The target is FlgN, a flagellar protein from Pseudoalteromonas; the sequence here may be one domain of it. Its site is a largely helical surface, with hydrophobic side chains flanked by polar ones. The starting binder is a three-helix minibinder of 69 residues.

Target: MDQQQQDLFCFRSEASRLLLLCNTQLTLSLSQSDQDILELSRVFQNLADICSKLENEKSTSSKLDELHQQIQHSVNNGVMAFQFYDRLTQQLSHIQQTMDQLSHLIQDNDNLADEDKWQGLRTQLKNSYSMESEHQIFHAIMDGKTKQQALELHRQLEQQQHDDDVELF

Starting binder: MRRRRREERRIEFKELAEALKKPGGSPEELKKLIVEFVEFLFENFAPFMSDEQVEEYRKILAEIKKKSK

Backbone model:
Amino acid sequence: MDQQQQDLFCFRSEASRLLLLCNTQLTLSLSQSDQDILELSRVFQNLADICSKLENEKSTSSKLDELHQQIQHSVNNGVMAFQFYDRLTQQLSHIQQTMDQLSHLIQDNDNLADEDKWQGLRTQLKNSYSMESEHQIFHAIMDGKTKQQALELHRQLEQQQHDDDVELF
Amino acid sequence: MRRRRREERRIEFKELAEALKKPGGSPEELKKLIVEFVEFLFENFAPFMSDEQVEEYRKILAEIKKKSK
């Protein structure tokens, strides 16, 4: 009796943890989007300047070669910004899917206490994540970390990767 | 079903980026490609921008389009 009651699944705790997961993933996504938008602003301004130089420059092939090199650099930066946008879009889509699935489970009295349904949701989310940051946040939150602890772990791992890259040179 | 809209945009962006990175091309061709490239970036990032940022980038894009004609 007591062992079976202690093993009873608590949907309120699970739903609370999944909401915390969504909130934490969203916070990171918004912070990363600010950085992406700043980089995009630089790309736009660089390409606008190049268009002005193309309008004013008329005579030298060496100047066109220089402008083309500037185009290549700005385009590469824009491609990198677009890759972050694509990952951000996937990240937001995963959050929306989590919130939709959570809403359906909460509204379904037959499945609300079914631990296998909630475990299935965890497994589906884990398998859908495409970024290391998503996995890091998921594992931290599922291990009982707070939002602040999960975000701090992400920052520490990001800084450690930077330090490791410097040491390899 | 056109589930390909995201894939079509990615293919068009990749082809446009490669065209811009190739050596050569007239100033007029380069300006046209730059407009298309910036339009793709703006259209995909606009949902994540503030209203003030969207207005600023629209002004920049309008200037680029005016100079490319």
């Amino acid at each position: 009796m007591d062992q079976q009651q202690q093993d009873l699944f608590c949907f309120r705790s699970e739903a609370s943890r999944l909401l915390l997961l969504c909130n934490t993933q969203l916070t990171l996504s918004l912070s990363q989007s600010d950085q992406d938008i700043l980089e995009l602003s630089r790309v736009f301004q660089n390409l606008a300047d190049i268009c002005s130089k193309l309008e004013n420059e008329k005579s030298t092939s060496s100047k066109l070669d220089e402008l083309h090199q500037q185009i290549q650099h700005s385009v590469n930066n824009g491609v990198m910004a677009f890759q972050f946008y694509d990952r951000l879009t996937q990240q937001l889509s995963h959050i929306q899917q989590t919130m939709d699935q959570l809403s359906h489970l909460i509204q379904d009295n037959d499945n609300l206490a079914d631990e296998d349904k909630w475990q299935g949701l965890r497994t589906q989310l884990k398998n859908s994540y495409s970024m290391e940051s998503e996995h890091q946040i998921f594992h931290a939150i599922m291990d009982g970390k707070t939002k602040q602890q999960a975000l701090e772990l992400h920052r520490q791992l990001e800084q450690q990767q930077h330090d490791d890259d410097v040491e390899l040179f | 079903m056109r589930r390909r809209r995201r894939e079509e945009r990615r293919i068009e962006f990749k082809e446009l980026a490669e065209a811009l990175k190739k050596p050569g091309g007239s100033p007029e061709e380069l300006k046209k490609l730059i407009v298309e490239f910036v339009e793709f970036l703006f259209e995909n990032f606009a949902p994540f921008m503030s209203d003030e940022q969207v207005e600023e980038y629209r002004k920049i894009l309008a200037e680029i389009k005016k100079k490319s004609k």

Every structure and binding outcome here is computed, and none is measured. Each design mutates the best design so far and is compared with it, and its mutations are carried forward only where stated. Mutated residues are always the binder's.

## Design 1

The variant assessed has isoleucine in place of Phe13 and valine in place of Ile34, and its predicted binding is weaker than the starting binder's. Position 13, in the first helix, still meets target Val79 and Phe82, and position 34, in the second, keeps target Leu47, Cys51 and Ile71. The smaller side chains may fill these spaces less well.

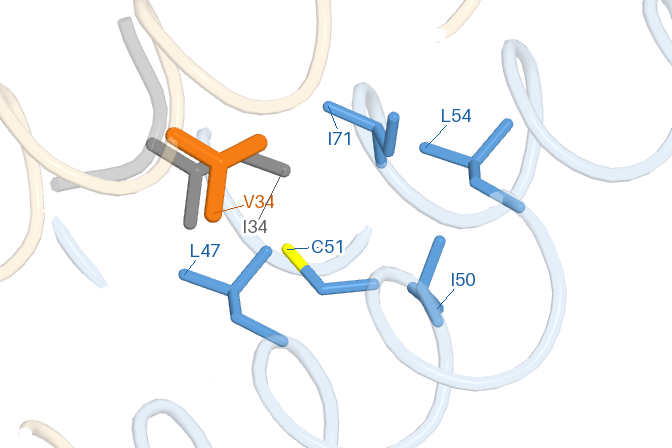
Valine in place of Ile34 near target Leu47, Cys51 and Ile71, with the old side chain gray, the new one orange and the target blue. In every panel, a dashed line is a polar contact in that particular model; the discussion ignores those that don't recur across predictions.

## Design 2

Once tyrosine is introduced in place of Phe37 and phenylalanine in place of Leu41, predicted binding becomes much weaker. Tyr37 keeps target Leu47 and Val75 but loses Gly78. Phe41 retains target Leu40, Phe44 and Phe82, though its ring may crowd this hydrophobic stretch along the second helix.

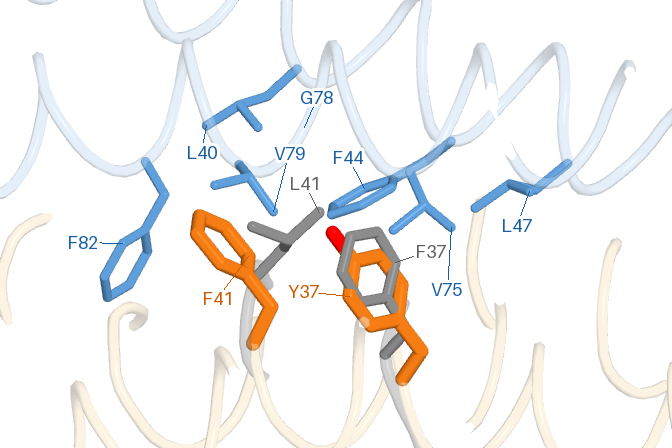
Tyrosine in place of Phe37 and phenylalanine in place of Leu41, with target Leu40, Phe44, Leu47 and Val75.

## Design 3

Isoleucine in place of Leu20, with alanine in place of Phe37, disfavors binding in the model. Ile20, in the first helix, trades target Ile71 for Gln72. Ala37 reaches only target Val75, giving up Leu47 and Gly78, which probably leaves a gap where the ring sat.

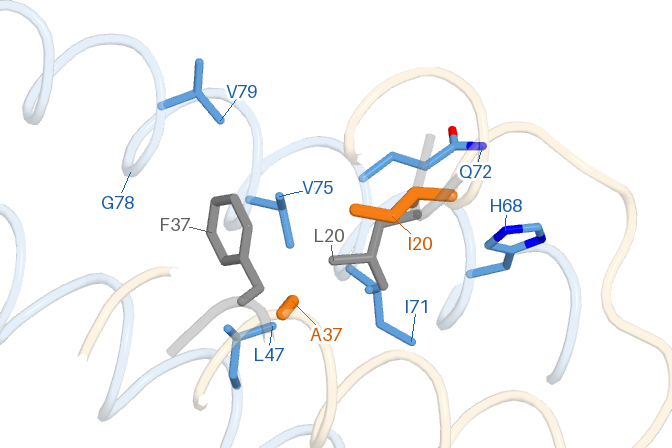
Isoleucine in place of Leu20 and alanine in place of Phe37, with target Leu47, Ile71, Gln72 and Val75.

## Design 4

For isoleucine in place of Phe48 and methionine in place of Lys67, the predicted outcome is an improvement. Loop residue 48 keeps target Tyr85 and exchanges Leu88 for Ile37. In the third helix, Met67 gives up a hydrogen bond to target Ser52 but lies against Cys51, Ser52 and Glu55, possibly a better use of a flexible chain. Both mutations are carried forward.

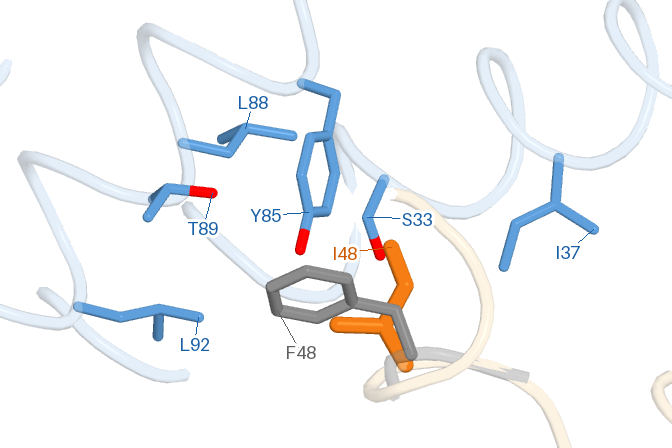
Isoleucine in place of Phe48, with target Ile37, Tyr85 and Leu88.

## Design 5

With leucine in place of Phe42 and tryptophan in place of Ile64, the binder is expected to bind far less readily. Leu42 still touches target Phe44. Trp64, in the third helix, spreads from target Ala48 onto Leu47 and Cys51, but the bulky ring may fit poorly despite its wider reach.

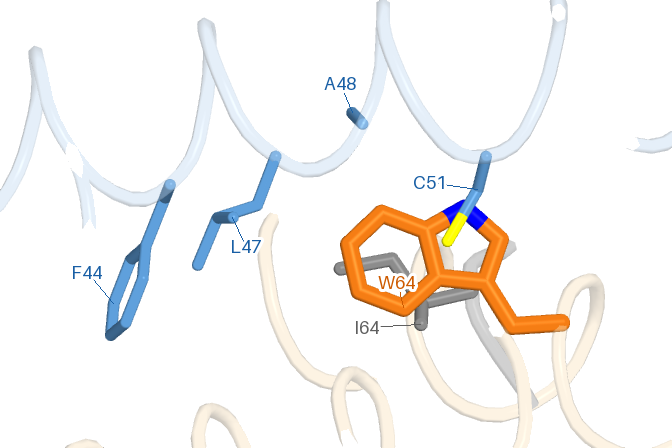
Tryptophan in place of Ile64, with target Leu47, Ala48 and Cys51.

## Design 6

When introduced together, glutamine in place of Leu30 and phenylalanine in place of Leu41 severely impair predicted binding. Polar Gln30 only grazes target Leu54 and Ile71, which leucine covered. Phe41 keeps the same partners, but binder Phe37 loses target Gly78, as position 37 did in design 2, again suggesting crowding.

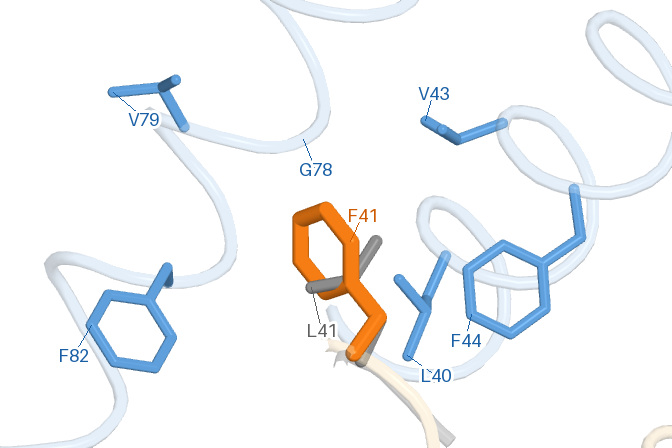
Phenylalanine in place of Leu41, with target Leu40, Phe44 and Gly78.

## Design 7

This variant carries leucine in place of Phe37 and tyrosine in place of Phe40, and its modelled binding is much weaker. The old rings lay against target Leu47, Val75 and Gly78, and against target Phe82, respectively. The new complex cannot be placed reliably, so contacts offer no explanation.

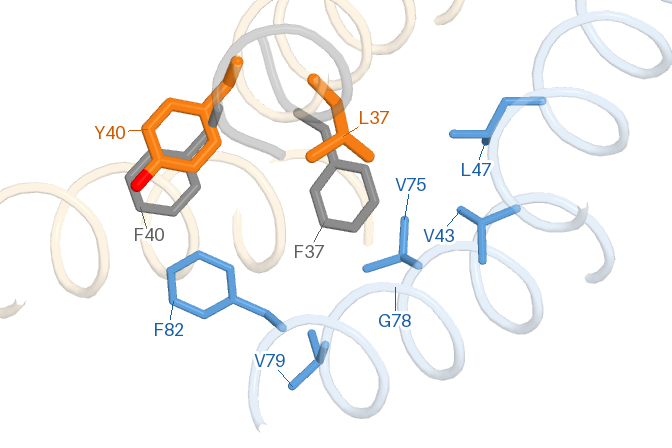
Leucine in place of Phe37 and tyrosine in place of Phe40, with target Leu47, Val75 and Phe82.

## Design 8

Once glutamine stands in place of Phe45 and isoleucine in place of Tyr57, the binder is predicted to bind more tightly. Phe45, ending the second helix, made only packing contacts. Gln45 still covers target Leu40 and Tyr85 while hydrogen bonding to the backbone of Phe82 and Tyr85, which may anchor this end. Ile57, in the third helix, gives up tyrosine's hydrogen bonds to the target backbone and keeps target Phe44. Both mutations are carried forward.

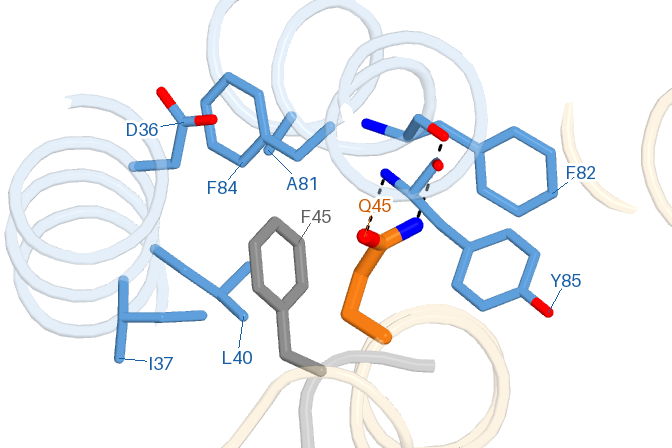
Glutamine in place of Phe45, with target Leu40, Phe82 and Tyr85.

## Design 9

Leucine in place of Pro27, together with phenylalanine in place of Ile64, strongly disfavors predicted binding. Pro27 rested on target Leu54 and Ile64 on target Ala48. No dependable binding arrangement emerges, so the cause is uncertain, though this again puts an aromatic ring at position 64.

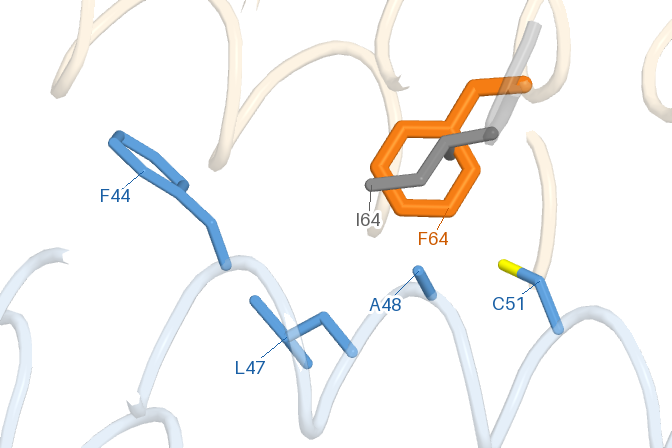
Phenylalanine in place of Ile64, with target Leu47, Ala48 and Cys51.

## Design 10

For alanine in place of Arg6 and tyrosine in place of Phe37, the computed outcome is essentially no change. Ala6 loses a salt bridge to target Asp86. Tyr37 keeps phenylalanine's partners and adds hydrogen bonds to the backbone of target Val75 and Val79. The effects may cancel, and tyrosine's fit here casts suspicion on Phe41 in design 2.

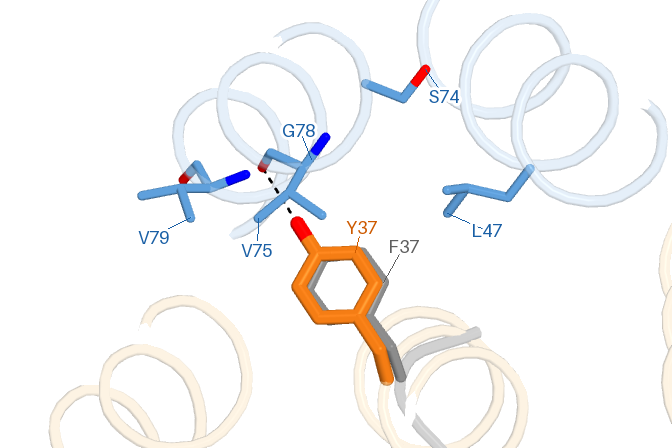
Tyrosine in place of Phe37, with target Leu47, Val75, Gly78 and Val79.

## Design 11

With tyrosine in place of Lys22 and alanine in place of Phe42, the binder engages the target far less readily in the model. Loop residue 22 loses its backbone hydrogen bond to target His68, as does binder Lys21. Ala42 still touches target Phe44, but a methyl group probably covers little of that ring.

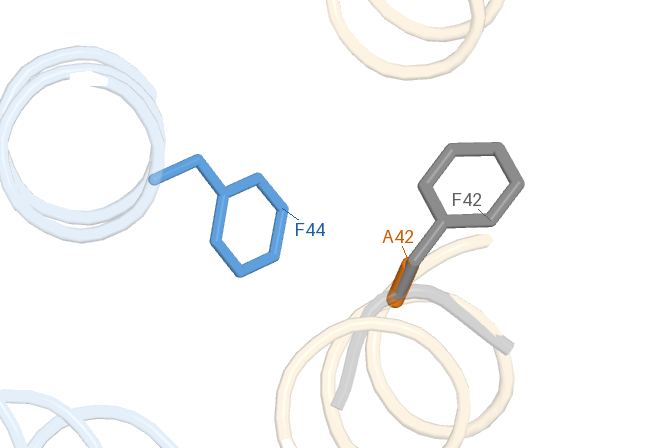
Alanine in place of Phe42, with target Phe44.

## Design 12

Introducing alanine in place of Lys31 and asparagine in place of Gln45 impairs predicted binding. Ala31, in the second helix, scarcely reaches target Cys51 and Leu54, where lysine's long chain lay. The shorter Asn45 still hydrogen bonds to the target backbone, now at Ala81 and Tyr85, but stops packing against Phe82 and Tyr85. Lost reach at either position could be responsible.

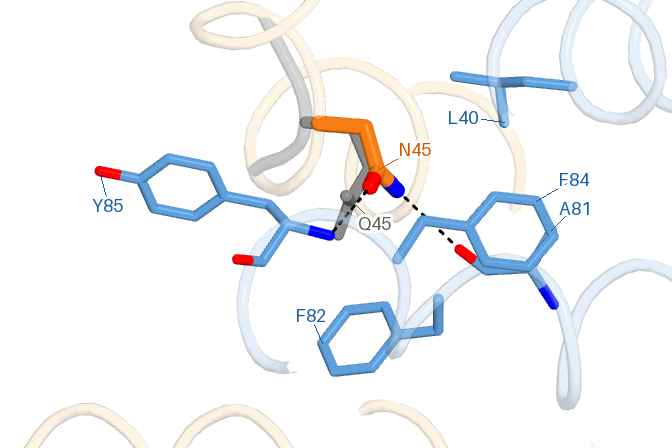
Asparagine in place of Gln45, with target Ala81, Phe82 and Tyr85.

## Design 13

Assessed here are alanine in place of Val38 and leucine in place of Phe42, and predicted binding is stronger. Both second-helix positions keep target Phe44, although Ala38 lets go of Leu47. Trimming them may let the helices settle, as binder Ile34 gains target Ile50 and binder Ile60 gains target Gln45. Both mutations are carried forward, and Leu42's presence here points to Trp64 as the likelier problem in design 5.

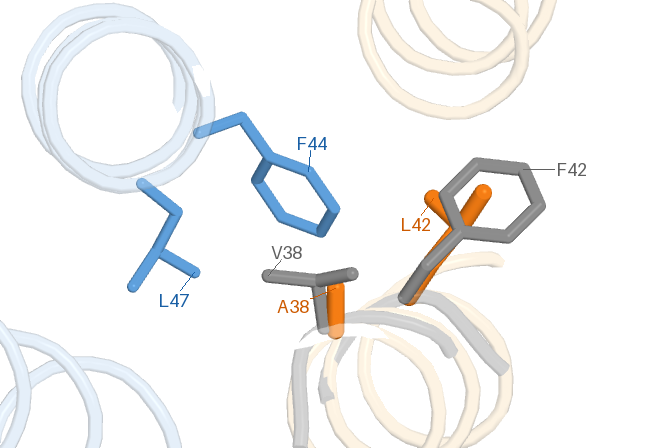
Alanine in place of Val38 and leucine in place of Phe42, with target Phe44 and Leu47.

## Design 14

Once valine is put in place of Phe37 and isoleucine in place of Met49, expected binding becomes far weaker. Phe37 spanned target Leu47, Val75 and Gly78, while loop residue Met49 covered target Ile37 and Leu40. The modelled complex is too uncertain to show what the shorter, branched replacements do.

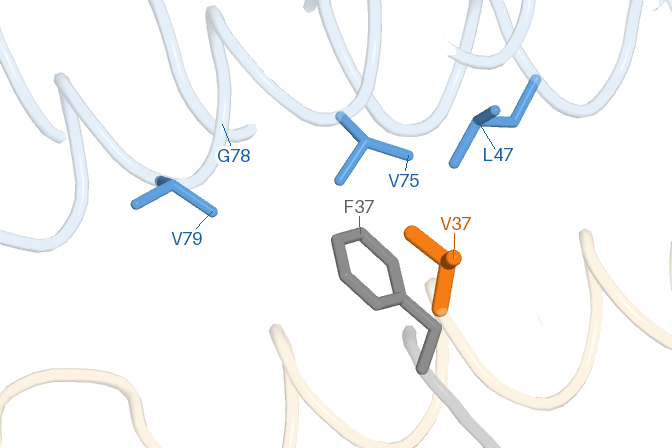
Valine in place of Phe37, with target Leu47, Val75 and Gly78.

## Design 15

Alanine in place of both Phe13 and Lys21 disfavors computed binding. Ala13 keeps target Phe82 but loses Gly78 and Val79. Lys21 lay along target Gln72 and Val75 and hydrogen bonded to His68, Gln72 and Asn76, whereas Ala21 just brushes Gln72. Both losses plausibly loosen the first helix.

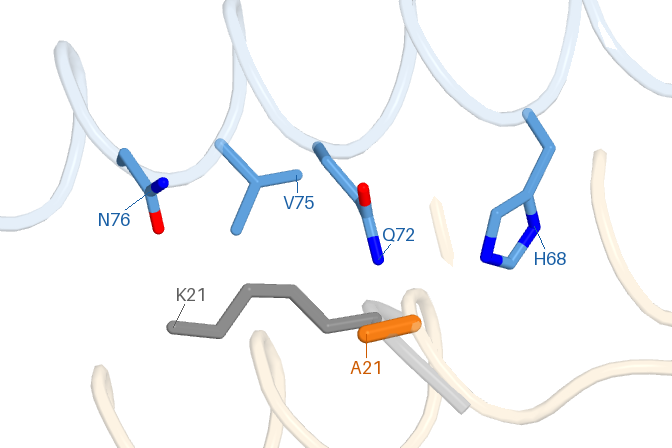
Alanine in place of Lys21, with target His68, Gln72, Val75 and Asn76.

## Design 16

The predicted outcome of glutamate in place of Arg10 and arginine in place of Lys66 is no real change. Glu10, in the first helix, still rests on target Phe82 and adds a hydrogen bond to Gln83. Neither side chain at position 66 makes lasting contact with the target.

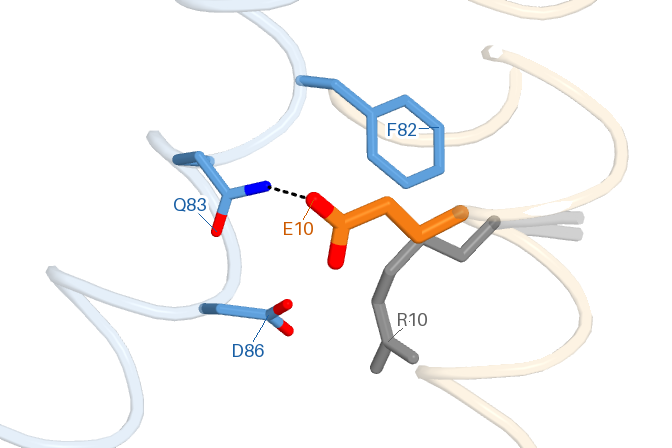
Glutamate in place of Arg10, with target Phe82, Gln83 and Asp86.

## Design 17

With glutamate in place of Arg10 and arginine in place of Lys31, the binder is expected to bind about as before. Glu10 again reaches target Gln83, this time close to the like charge of Asp86. Arg31 loses lysine's salt bridge to target Glu55, suggesting that this pairing contributes little.

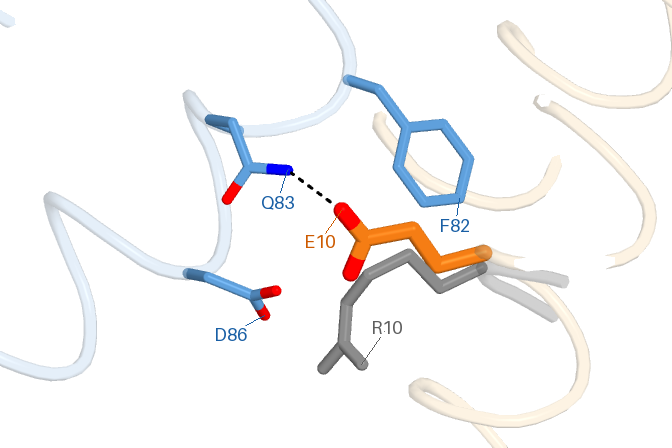
Glutamate in place of Arg10, with target Phe82, Gln83 and Asp86.

## Design 18

Introducing tyrosine in place of Ile48 and methionine in place of Ile57 impairs modelled binding. Ile48 by now contacts target Phe84, Tyr85 and Leu88, while Tyr48 retains only Tyr85. Met57 matches isoleucine's contacts with target Leu40, Ser41 and Phe44, so poorer packing in the loop is the likelier cause.

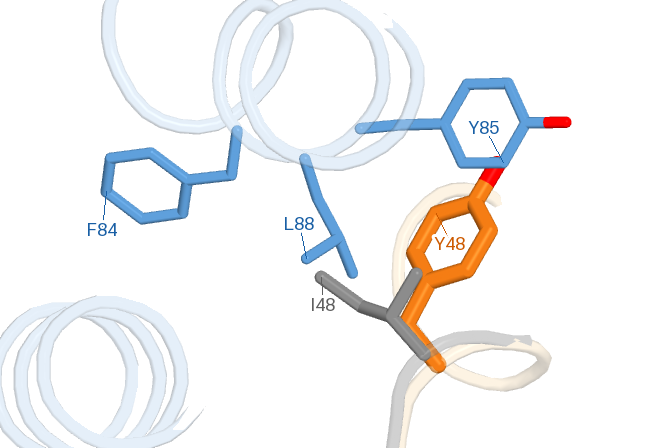
Tyrosine in place of Ile48, with target Phe84, Tyr85 and Leu88.

## Design 19

This variant has tyrosine in place of Lys21 and valine in place of Ile64, and its predicted binding is much weaker. Tyr21 hydrogen bonds to target His68 and meets Ile71, abandoning Gln72, Val75 and Asn76. Val64 keeps target Ala48 but loses Leu47. The binder shifts on the target, and binder Arg6 and Arg10 both leave target Phe82.

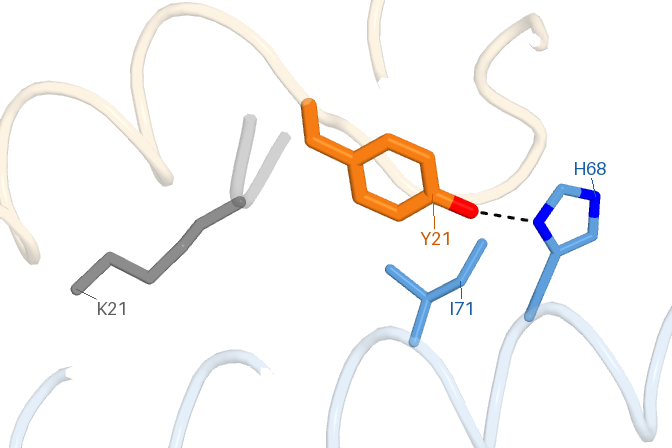
Tyrosine in place of Lys21, with target His68 and Ile71 and the old binder laid onto the new pose.

## The best design and what the target wants

Design 13 is the best overall, with a confidently modelled interface and far stronger predicted binding than the starting binder. It carries Ala38, Leu42, Gln45, Ile48, Ile57 and Met67.

Final binder: MRRRRREERRIEFKELAEALKKPGGSPEELKKLIVEFAEFLLENQAPIMSDEQVEEIRKILAEIKKMSK

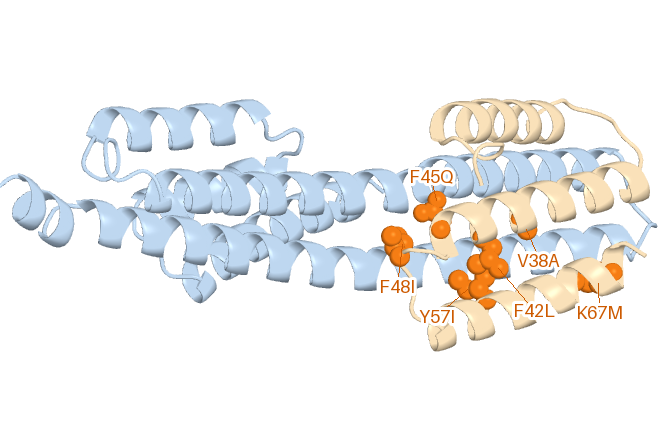
The final complex, target pale blue and binder pale orange, with side chains that differ from the start as orange spheres.

Mutations came in pairs, so single-position preferences are inferences. The predictions favor a hydrophobic second helix, with an aromatic ring at binder position 37 over target Leu47, Val75 and Gly78, leucines at 30 and 41, isoleucine at 34, and alanine at 38 with leucine at 42 against target Phe44. Near target Tyr85, they favor glutamine at 45, which both packs and bonds to backbone, and isoleucine at 48. The flanking helices do best with Phe13, Lys21, Ile57, Ile64 and Met67, while the charge at position 10 seems to matter little.

The predictions argue against aliphatic residues at 37, phenylalanine at 41, tyrosine at 48, and either shrinking Phe13 or replacing Lys21 with alanine or tyrosine. At 64, larger and smaller replacements alike accompany large predicted losses.